Target, the DUF6702 family protein from Rheinheimera (possibly one domain of it): MRWIFAFVFSLLPLASQAHQLNAAVTTVLFNPRSGQLEIMHKFFVHDAEHALRHLRKEAGAAHQHGAVDLLQNEHNRMQFADYVTTEFELQWLFAEGTKPVSLTLLGAEVDGNNLWVYQEASPDTSAIGLKIRQNSLHQFWAKQVNLVNVEKDGKVRSLEFRKGQSWQQLLF
Starting binder, a nanobody: QVQLVESGGGLVQPGGRLRLSCAASGFTGDILEMQWYRQSPGTERELVAAIRQIFGRTDYGDSVKGRFTISRDNAKTTVYLEMNSLKPEDTATYYCSARDHIGYYWGRGTQVTVSS

A model of the two together, with the target as the first chain:
């Protein structure tokens, strides 16, 4: 009698990849106490550090041997914050057109596992809404989700930005 | 369930001091701002102090500037109000408030009474 070949199917352990959801939250606050439009971007520190490595490589600065540590290095924080200013834009929406919001970068700080990037602007009381673009990290993470919360007069309106989505708008 | 629990109120003489605390719990997202308000009977609530996420910047009501100090713990879930040089006009119920992305939340208040 000839040999029976038993096929042994080994079940390989599947490594979970689900924790790689890349997300950021931006708050656009019409703050009545300050009289300013306050913008607060929250990123995971890990994602911001990875992005900074890629940005330095793309700029031909790979010979910069310094760590991309954000906690101890203000220059690294400000370099990432400058990147955010290129990827986040607001426009005032009027009945008859739009006008760019003049955003001022205030700085960035680490808080726990998050990097916060702060901006400010004067509000335009004649505007009827905003046009918003938040493309931060889309060049690095195909599944990056950027949530933008606009908070005005005790109400919150939200937009999601995924790779391939550009300008969106909301009315007040 | 979001909760804000104030403590540290009481009776003090003019020129005295008190420290109020407010512990926040049950928030699922970031607390973007914490505040102290006060109210005397027959008046509207007024802002006493606020501390914001943006660099921990603070705001004060005009009547308390230089006498009161708002601060927070490292976890940013407890806020304090240090009250110095207390006056009879500071007599009020003091309320803790916090804001997240959903809205504003209020504690039940703590009584501060300044009298001789």
């Amino acid at each position: 009698m000839r040999w029976i070949f038993a096929f042994v199917f080994s079940l390989l352990p599947l490594a979970s990849q689900a924790h790689q959801l890349n997300a950021a939250v931006t708050t656009v606050l019409f703050n009545p106490r300050s009289g300013q439009l306050e913008i607060m971007h929250k990123f995971f520190v890990h994602d911001a550090e990875h992005a900074l490595r890629h940005l330095r490589k793309e700029a031909g600065a790979a010979h910069q041997h310094g760590a991309v540590d954000l906690l101890q290095n203000e220059h690294n924080r400000m370099q990432f914050a400058d990147y955010v200013t290129t990827e986040f834009e607001l426009q005032w929406l009027f009945a008859e057109g739009t006008k760019p919001v003049s955003l001022t970068l205030l700085g960035a700080e680490v808080d726990g596992n998050n990097l916060w990037v702060y901006q400010e602007a004067s509000p335009d009381t004649s505007a009827i809404g905003l046009k918003i673009r938040q493309n931060s990290l889309h060049q690095f993470w195909a599944k990056q989700v950027n949530l933008v919360n606009v908070e005005k007069d005790g109400k919150v309106r939200s937009l999601e930005f995924r790779k391939g989505q550009s300008w969106q708008q909301l009315l007040f | 369930q979001v909760q804000l629990v104030e403590s540290g109120g009481g009776l003090v003489q003019p020129g005295g001091r008190l420290r109020l605390s407010c512990a926040a719990s049950g928030f699922t997202g970031d607390i973007l701002e914490m505040q102290w308000y006060r109210q005397s009977p027959g008046t509207e609530r007024e802002l006493v102090a606020a501390i914001r996420q943006i660099f921990g910047r603070t705001d004060y009501g005009d009547s308390v500037k230089g006498r009161f100090t708002i601060s927070r713990d490292n976890a940013k879930t407890t806020v304090y109000l240090e009250m110095n040089s207390l006056k009879p006009e500071d007599t009020a119920t003091y309320y803790c408030s916090a804001r997240d992305h959903i809205g504003y939340y209020w504690g039940r208040g703590t009584q501060v009474t300044v009298s001789s």

The structures and binding effects described here were all computed; none was measured. Residues are numbered sequentially along each chain.

The site lay mostly on target strands, with a loop at P32 and R33. One part was greasy and aromatic (M40, L106, W116, Y118), and it was bordered by acids: E38, E109, D111, E120 and E151. Target K42 and R33 supplied positive charge. The nanobody met this surface with all three CDRs. In CDR1, binder D30 and E33 paired with target K42 and R33. In CDR2, R52 and R57 paired with E38 and E120, while Q53, I54 and F55 covered the greasy patch. In CDR3, R99 and H101 reached E151, and Y104 hydrogen-bonded to R33. Each variant below was compared with the parent sequence, meaning the best design so far.

The first variant combined D30->L in CDR1, D59->N in CDR2 and Y104->I in CDR3. Its consequence for complex formation was a large predicted loss. In the parent sequence, D30 formed a salt bridge with target K42 and packed against W116, Y104 hydrogen-bonded to target R33, and D59 made only slight contact with R33. The variant gave no reliable placement on the target, so its new contacts cannot be read. Two acids and a tyrosine hydroxyl had gone from beside basic target residues, which may have contributed, but the three substitutions cannot be separated. The parent sequence stayed.

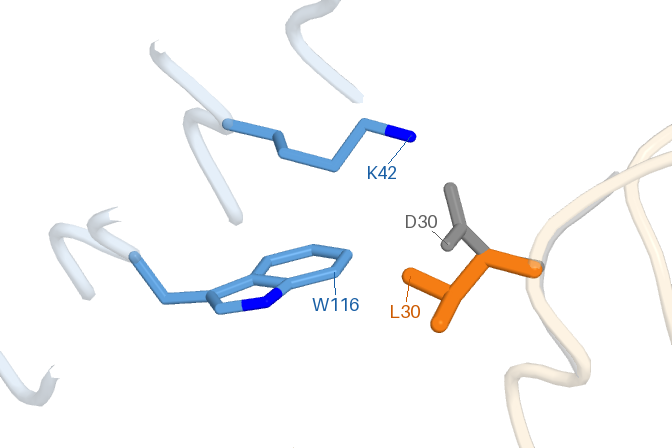
Close-up of D30->L laid onto the earlier design's pose, with the old side chain in gray, the new one in orange and target residues K42 and W116 in blue. Here and below, any dashes link polar atoms that lie close in one sampled model; the description keeps to bonds found in a majority of the models.

The next variant was F55->M, in CDR2. Its predicted effect on binding, judged against the parent sequence, was neutral. F55 had packed on target L106, G107, E109 and Y118; M55 kept all of these except E109. Nearby, binder K76 gained a salt bridge with E109. Methionine is also large and hydrophobic, which probably explains why the patch accepted it. The parent sequence was not replaced.

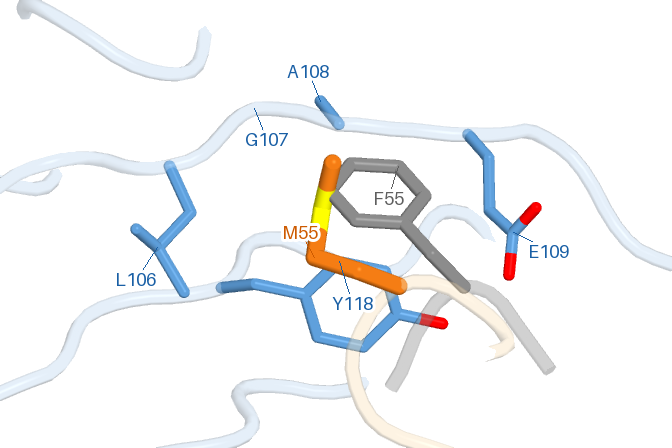
Close-up of F55->M with target residues L106, G107, A108, E109 and Y118.

R57->K, also in CDR2, came next. As a variant of the parent sequence, it was predicted to be a weaker binder of the target. K57 kept the salt bridge that R57 had made with target E120, and it added packing on L106. The binder shifted, however: D30 no longer packed on K42, Y37 lost its hydrogen bond to R33, and Q53 came off M40, although I54 and F55 gained contact with W116. Since the positive charge was kept, the cost more likely came from the shift than from the lost arginine's charge. The parent sequence stayed.

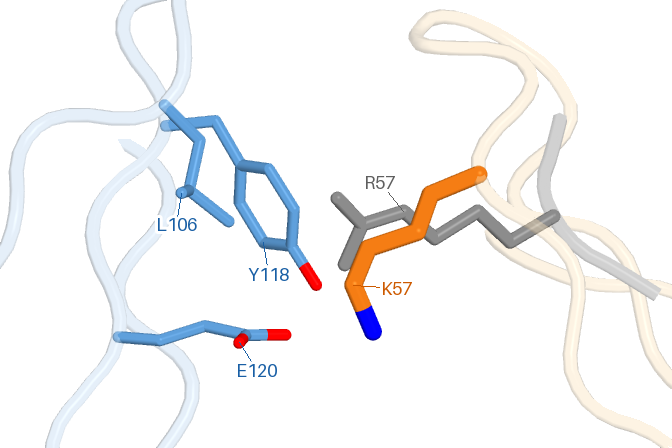
Close-up of R57->K with target residues L106, Y118 and E120.

R99->Y changed CDR3. In this mutant, predicted target binding was preserved, with no clear difference. R99 had packed on target L29 and formed a salt bridge with E151, while sitting close to the like-charged R33. Y99 still packed on L29 and exchanged the salt bridge for a hydrogen bond to E151. Tyrosine is both aromatic and polar, so it could plausibly serve both neighbors. R99 remained in the parent sequence.

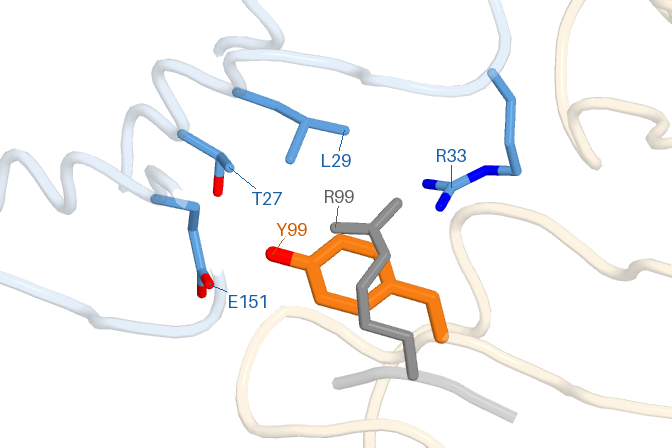
Close-up of R99->Y with target residues T27, L29, R33 and E151.

Q53->R returned to the middle of CDR2. Its consequence for complex formation was a predicted gain. Q53 had packed on target M40, W116 and Y118 and hydrogen-bonded to Y118. R53 gave up M40 and those hydrogen bonds, kept its packing on both aromatics, and formed a salt bridge with target D111. A positive side chain beside an acid is a likely reason for the gain. R53 was carried forward into the new parent sequence.

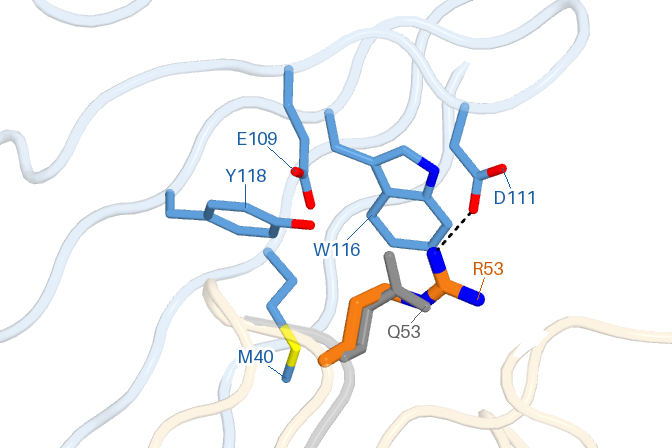
Close-up of Q53->R with target residues M40, E109, D111, W116 and Y118.

The next variant joined F55->W and R57->N in CDR2 with R99->K in CDR3. The predicted effect of the trio on binding, judged against the parent sequence, was a reduction. W55 still covered target L106, G107, A108, E109 and Y118, and K99 kept both L29 and the salt bridge with E151. N57, by contrast, had only slight contact where R57 had paired with E120. The pose also shifted, and R53 lost its packing on W116 and Y118. Loss of the positive charge facing E120 may have mattered, but no substitution was tested alone here. The parent sequence stayed.

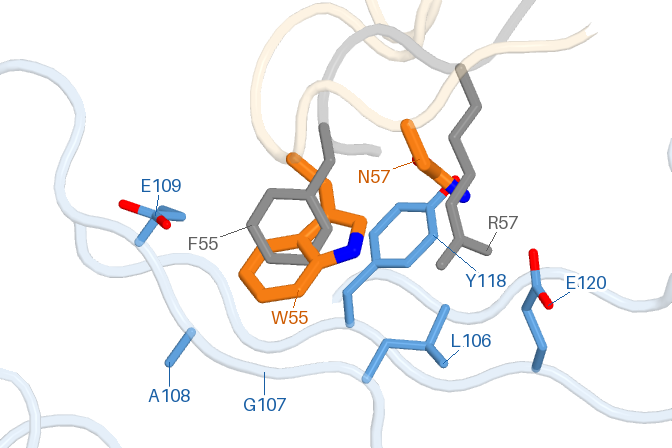
Close-up of F55->W and R57->N with target residues L106, G107, A108, E109, Y118 and E120.

Q35->K in CDR1 was then combined with R52->Q and R53->F in CDR2. As a variant of the parent sequence, this was predicted to be a far weaker binder of the target. R52 had formed a salt bridge with target E38, and R53 one with D111. The variant settled in a different pose, where Q52 met T86 and E87, K35 paired with E89 but lay near the like-charged R133, and F53 held no steady contact. Removing two positive charges from an acidic surface may have helped dislodge it, though the shares are unknown. The parent sequence stayed.

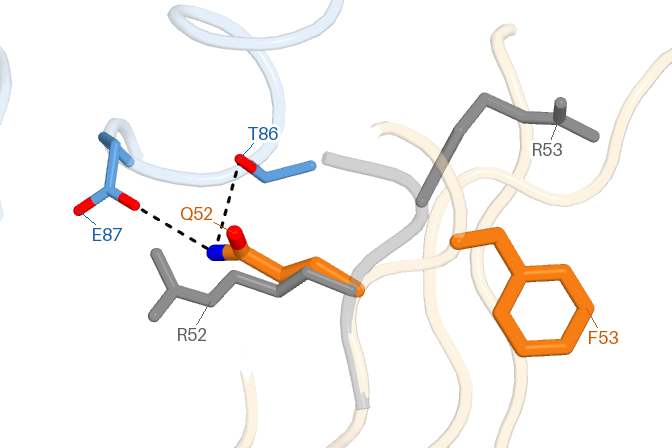
Close-up of R52->Q and R53->F, with the old binder laid onto the new pose and target residues T86 and E87.

R53->P tested that CDR2 position alone. In this mutant, predicted target binding was strongly diminished. R53 had paired with target D111 and packed on W116 and Y118; P53 touched only M40. Proline has no charge to offer D111 and is much smaller than arginine, which fits the loss. R53 was kept.

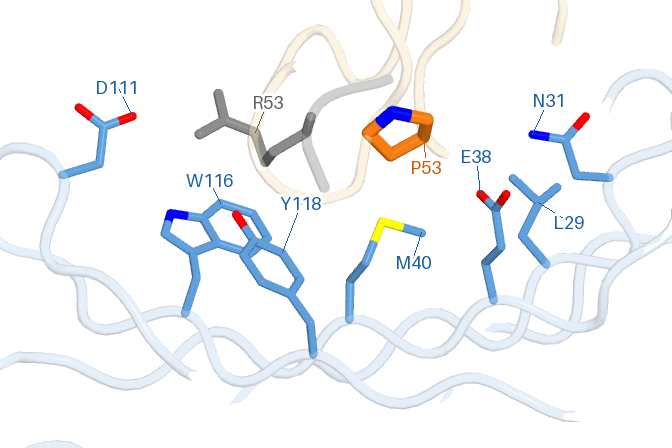
Close-up of R53->P with target residues L29, N31, E38, M40, D111, W116 and Y118.

R99->F went back to CDR3. Its consequence for complex formation was a predicted gain. R99 had packed on target L29 and E151 and formed a salt bridge with E151; F99 kept only L29. The contact list had become shorter, so it does not by itself explain the result. One inference is that a hydrophobic ring suits L29 well enough to outweigh the lost charge pair. F99 joined R53 in the parent sequence.

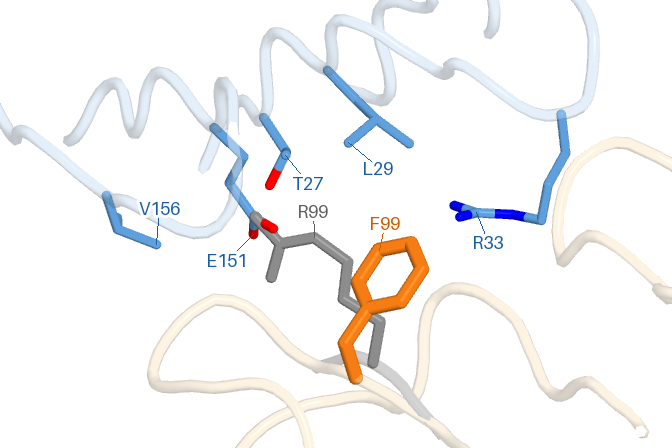
Close-up of R99->F with target residues T27, L29, R33, E151 and V156.

The next variant carried I54->T and F55->D in CDR2, plus D100->S in CDR3. The predicted effect on binding, judged against the parent sequence, was a large reduction. I54 had packed on target E38, M40 and Y118, and F55 on L106, G107, A108, E109 and Y118, while D100 only grazed E151. No trustworthy pose emerged for the variant. Putting polar or acidic groups against a greasy, acid-edged patch is a plausible cause, but the three changes came together. The parent sequence stayed.

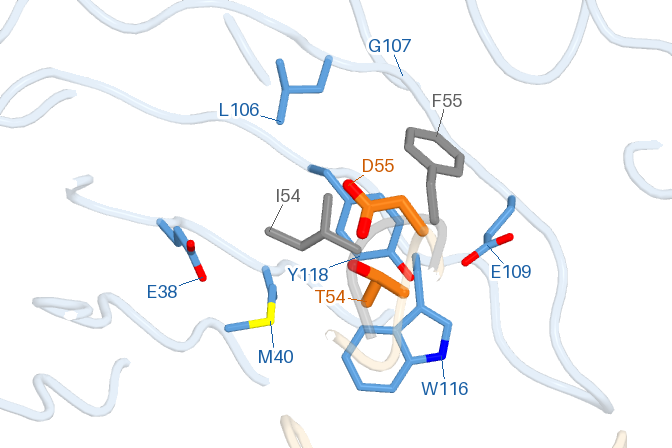
Close-up of F55->D and I54->T laid onto the earlier design's pose, with target residues E38, M40, L106, G107, E109, W116 and Y118.

Y104->W, in CDR3, followed. As a variant of the parent sequence, it was predicted to bind the target about equally well. Y104 had hydrogen-bonded to target R33 and packed on G154; W104 packed on R33 and hydrogen-bonded to E151. One polar contact replaced another and an aromatic ring remained, which may be why little changed. Y104 stayed in the parent sequence.

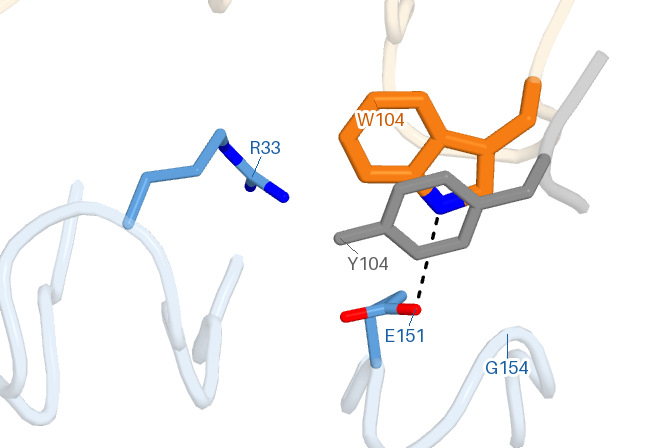
Close-up of Y104->W with target residues R33, E151 and G154.

R52->P and F55->P in CDR2 were then combined with Y104->W. In this mutant, predicted target binding was enhanced. P52 gave up the salt bridge with target E38, and P55 kept only L106 and Y118 from F55's wider footprint. W104 packed on P32 and R33. The pose shifted, and R53 gained packing on M40 and a hydrogen bond to Y118. Y104->W alone had been neutral, so the gain probably needed one or both prolines, perhaps through the shift, but they were not separated. All three substitutions entered the parent sequence.

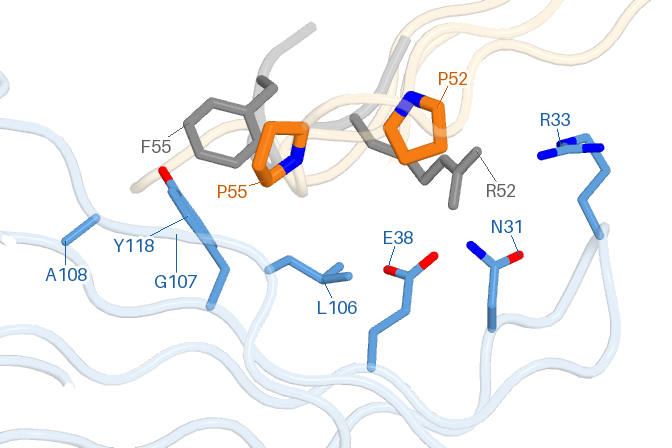
Close-up of F55->P and R52->P with target residues N31, R33, E38, L106, G107, A108 and Y118.

L32->I in CDR1, R53->Q in CDR2 and F99->Y in CDR3 came next. Their joint consequence for complex formation was a large predicted loss. I32 still packed on target M40. Q53 kept M40, W116 and Y118 but lost the salt bridge with D111, which binder K76 took over. Y99 exchanged F99's contact with P32 for L29 and a hydrogen bond to E151. The lost charge at position 53 may have contributed, but these contacts do not account for so large a drop. The parent sequence stayed.

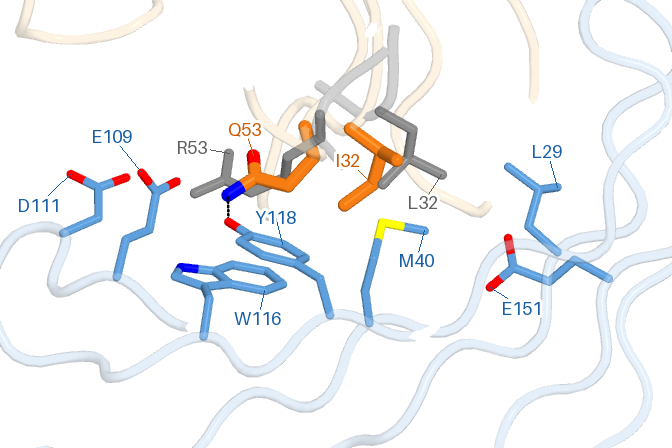
Close-up of R53->Q and L32->I with target residues L29, M40, E109, D111, W116, Y118 and E151.

The next variant held D30->K in CDR1, I54->S in CDR2 and W104->F in CDR3. The predicted effect on binding, judged against the parent sequence, was a large reduction. D30 had paired with target K42 and packed on W116, I54 had packed on E38, M40, L106 and Y118, and W104 on P32 and R33. After a shift in pose, none of the three new side chains held a steady contact. K30 would have set like charge against K42, a likely but unisolated problem. The parent sequence stayed.

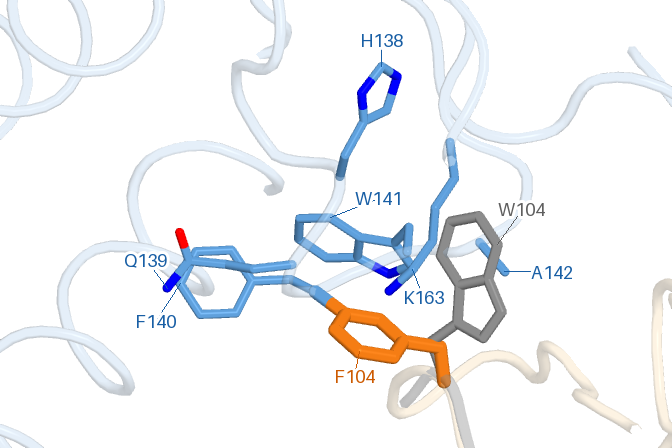
Close-up of W104->F, with the old binder laid onto the new pose and target residues H138, Q139, F140, W141, A142 and K163.

I54->P tested that CDR2 position alone. As a variant of the parent sequence, it was predicted to be a far weaker binder of the target. I54 had packed on target E38, M40, L106 and Y118; P54 only grazed Y118. The pose shifted, and D30 lost both K42 and W116. Proline probably could not fill the greasy space that isoleucine had occupied. I54 was kept.

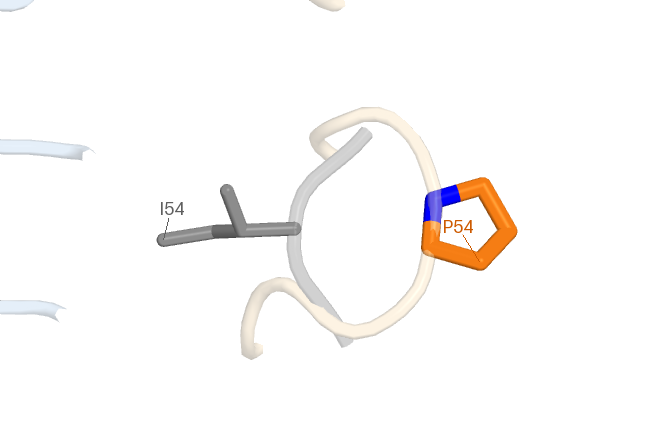
Close-up of I54->P, with the old binder laid onto the new pose and no target residue near enough to be drawn.

The overall best was therefore the parent sequence that carried R52->P, Q53->R, F55->P, R99->F and Y104->W, predicted to bind far better than the starting design: QVQLVESGGGLVQPGGRLRLSCAASGFTGDILEMQWYRQSPGTERELVAAIPRIPGRTDYGDSVKGRFTISRDNAKTTVYLEMNSLKPEDTATYYCSAFDHIGWYWGRGTQVTVSS

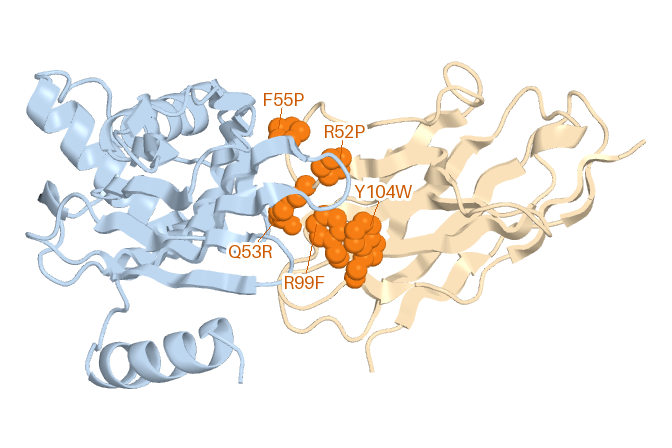
The whole final complex, with the target in pale blue, the binder in pale orange and the side chains that differ from the start as orange spheres.

What did this target want from a binder? The predictions favored a CDR2 built around two positions. Position 53 called for a long, positive side chain that could reach D111 while lying on W116 and Y118: arginine improved on glutamine, and proline there was costly. Position 54 called for a bulky hydrophobic side chain against M40, L106 and Y118. Proline failed there alone, and threonine and serine appeared only in failing combinations.

Beside them, position 57 favored arginine facing E120; even lysine was predicted to be worse. Position 55 was more forgiving, since methionine matched phenylalanine and proline sat in an improved combination, but aspartate is best avoided near E109. Proline at position 52 was accepted only as part of that same combination, so its own value remains open.

In CDR1, an acid at position 30 suited K42. Leucine and lysine there appeared only in poor combinations, so that advice is tentative. In CDR3, position 99 favored phenylalanine over arginine, while tyrosine had merely matched arginine. Position 104 accepted tyrosine or tryptophan near R33; isoleucine and phenylalanine occurred only in failing groups. Overall, the predictions favor positive charge toward the target's acids, negative charge toward K42 and R33, and a greasy center, and they warn against polar or undersized side chains at position 54.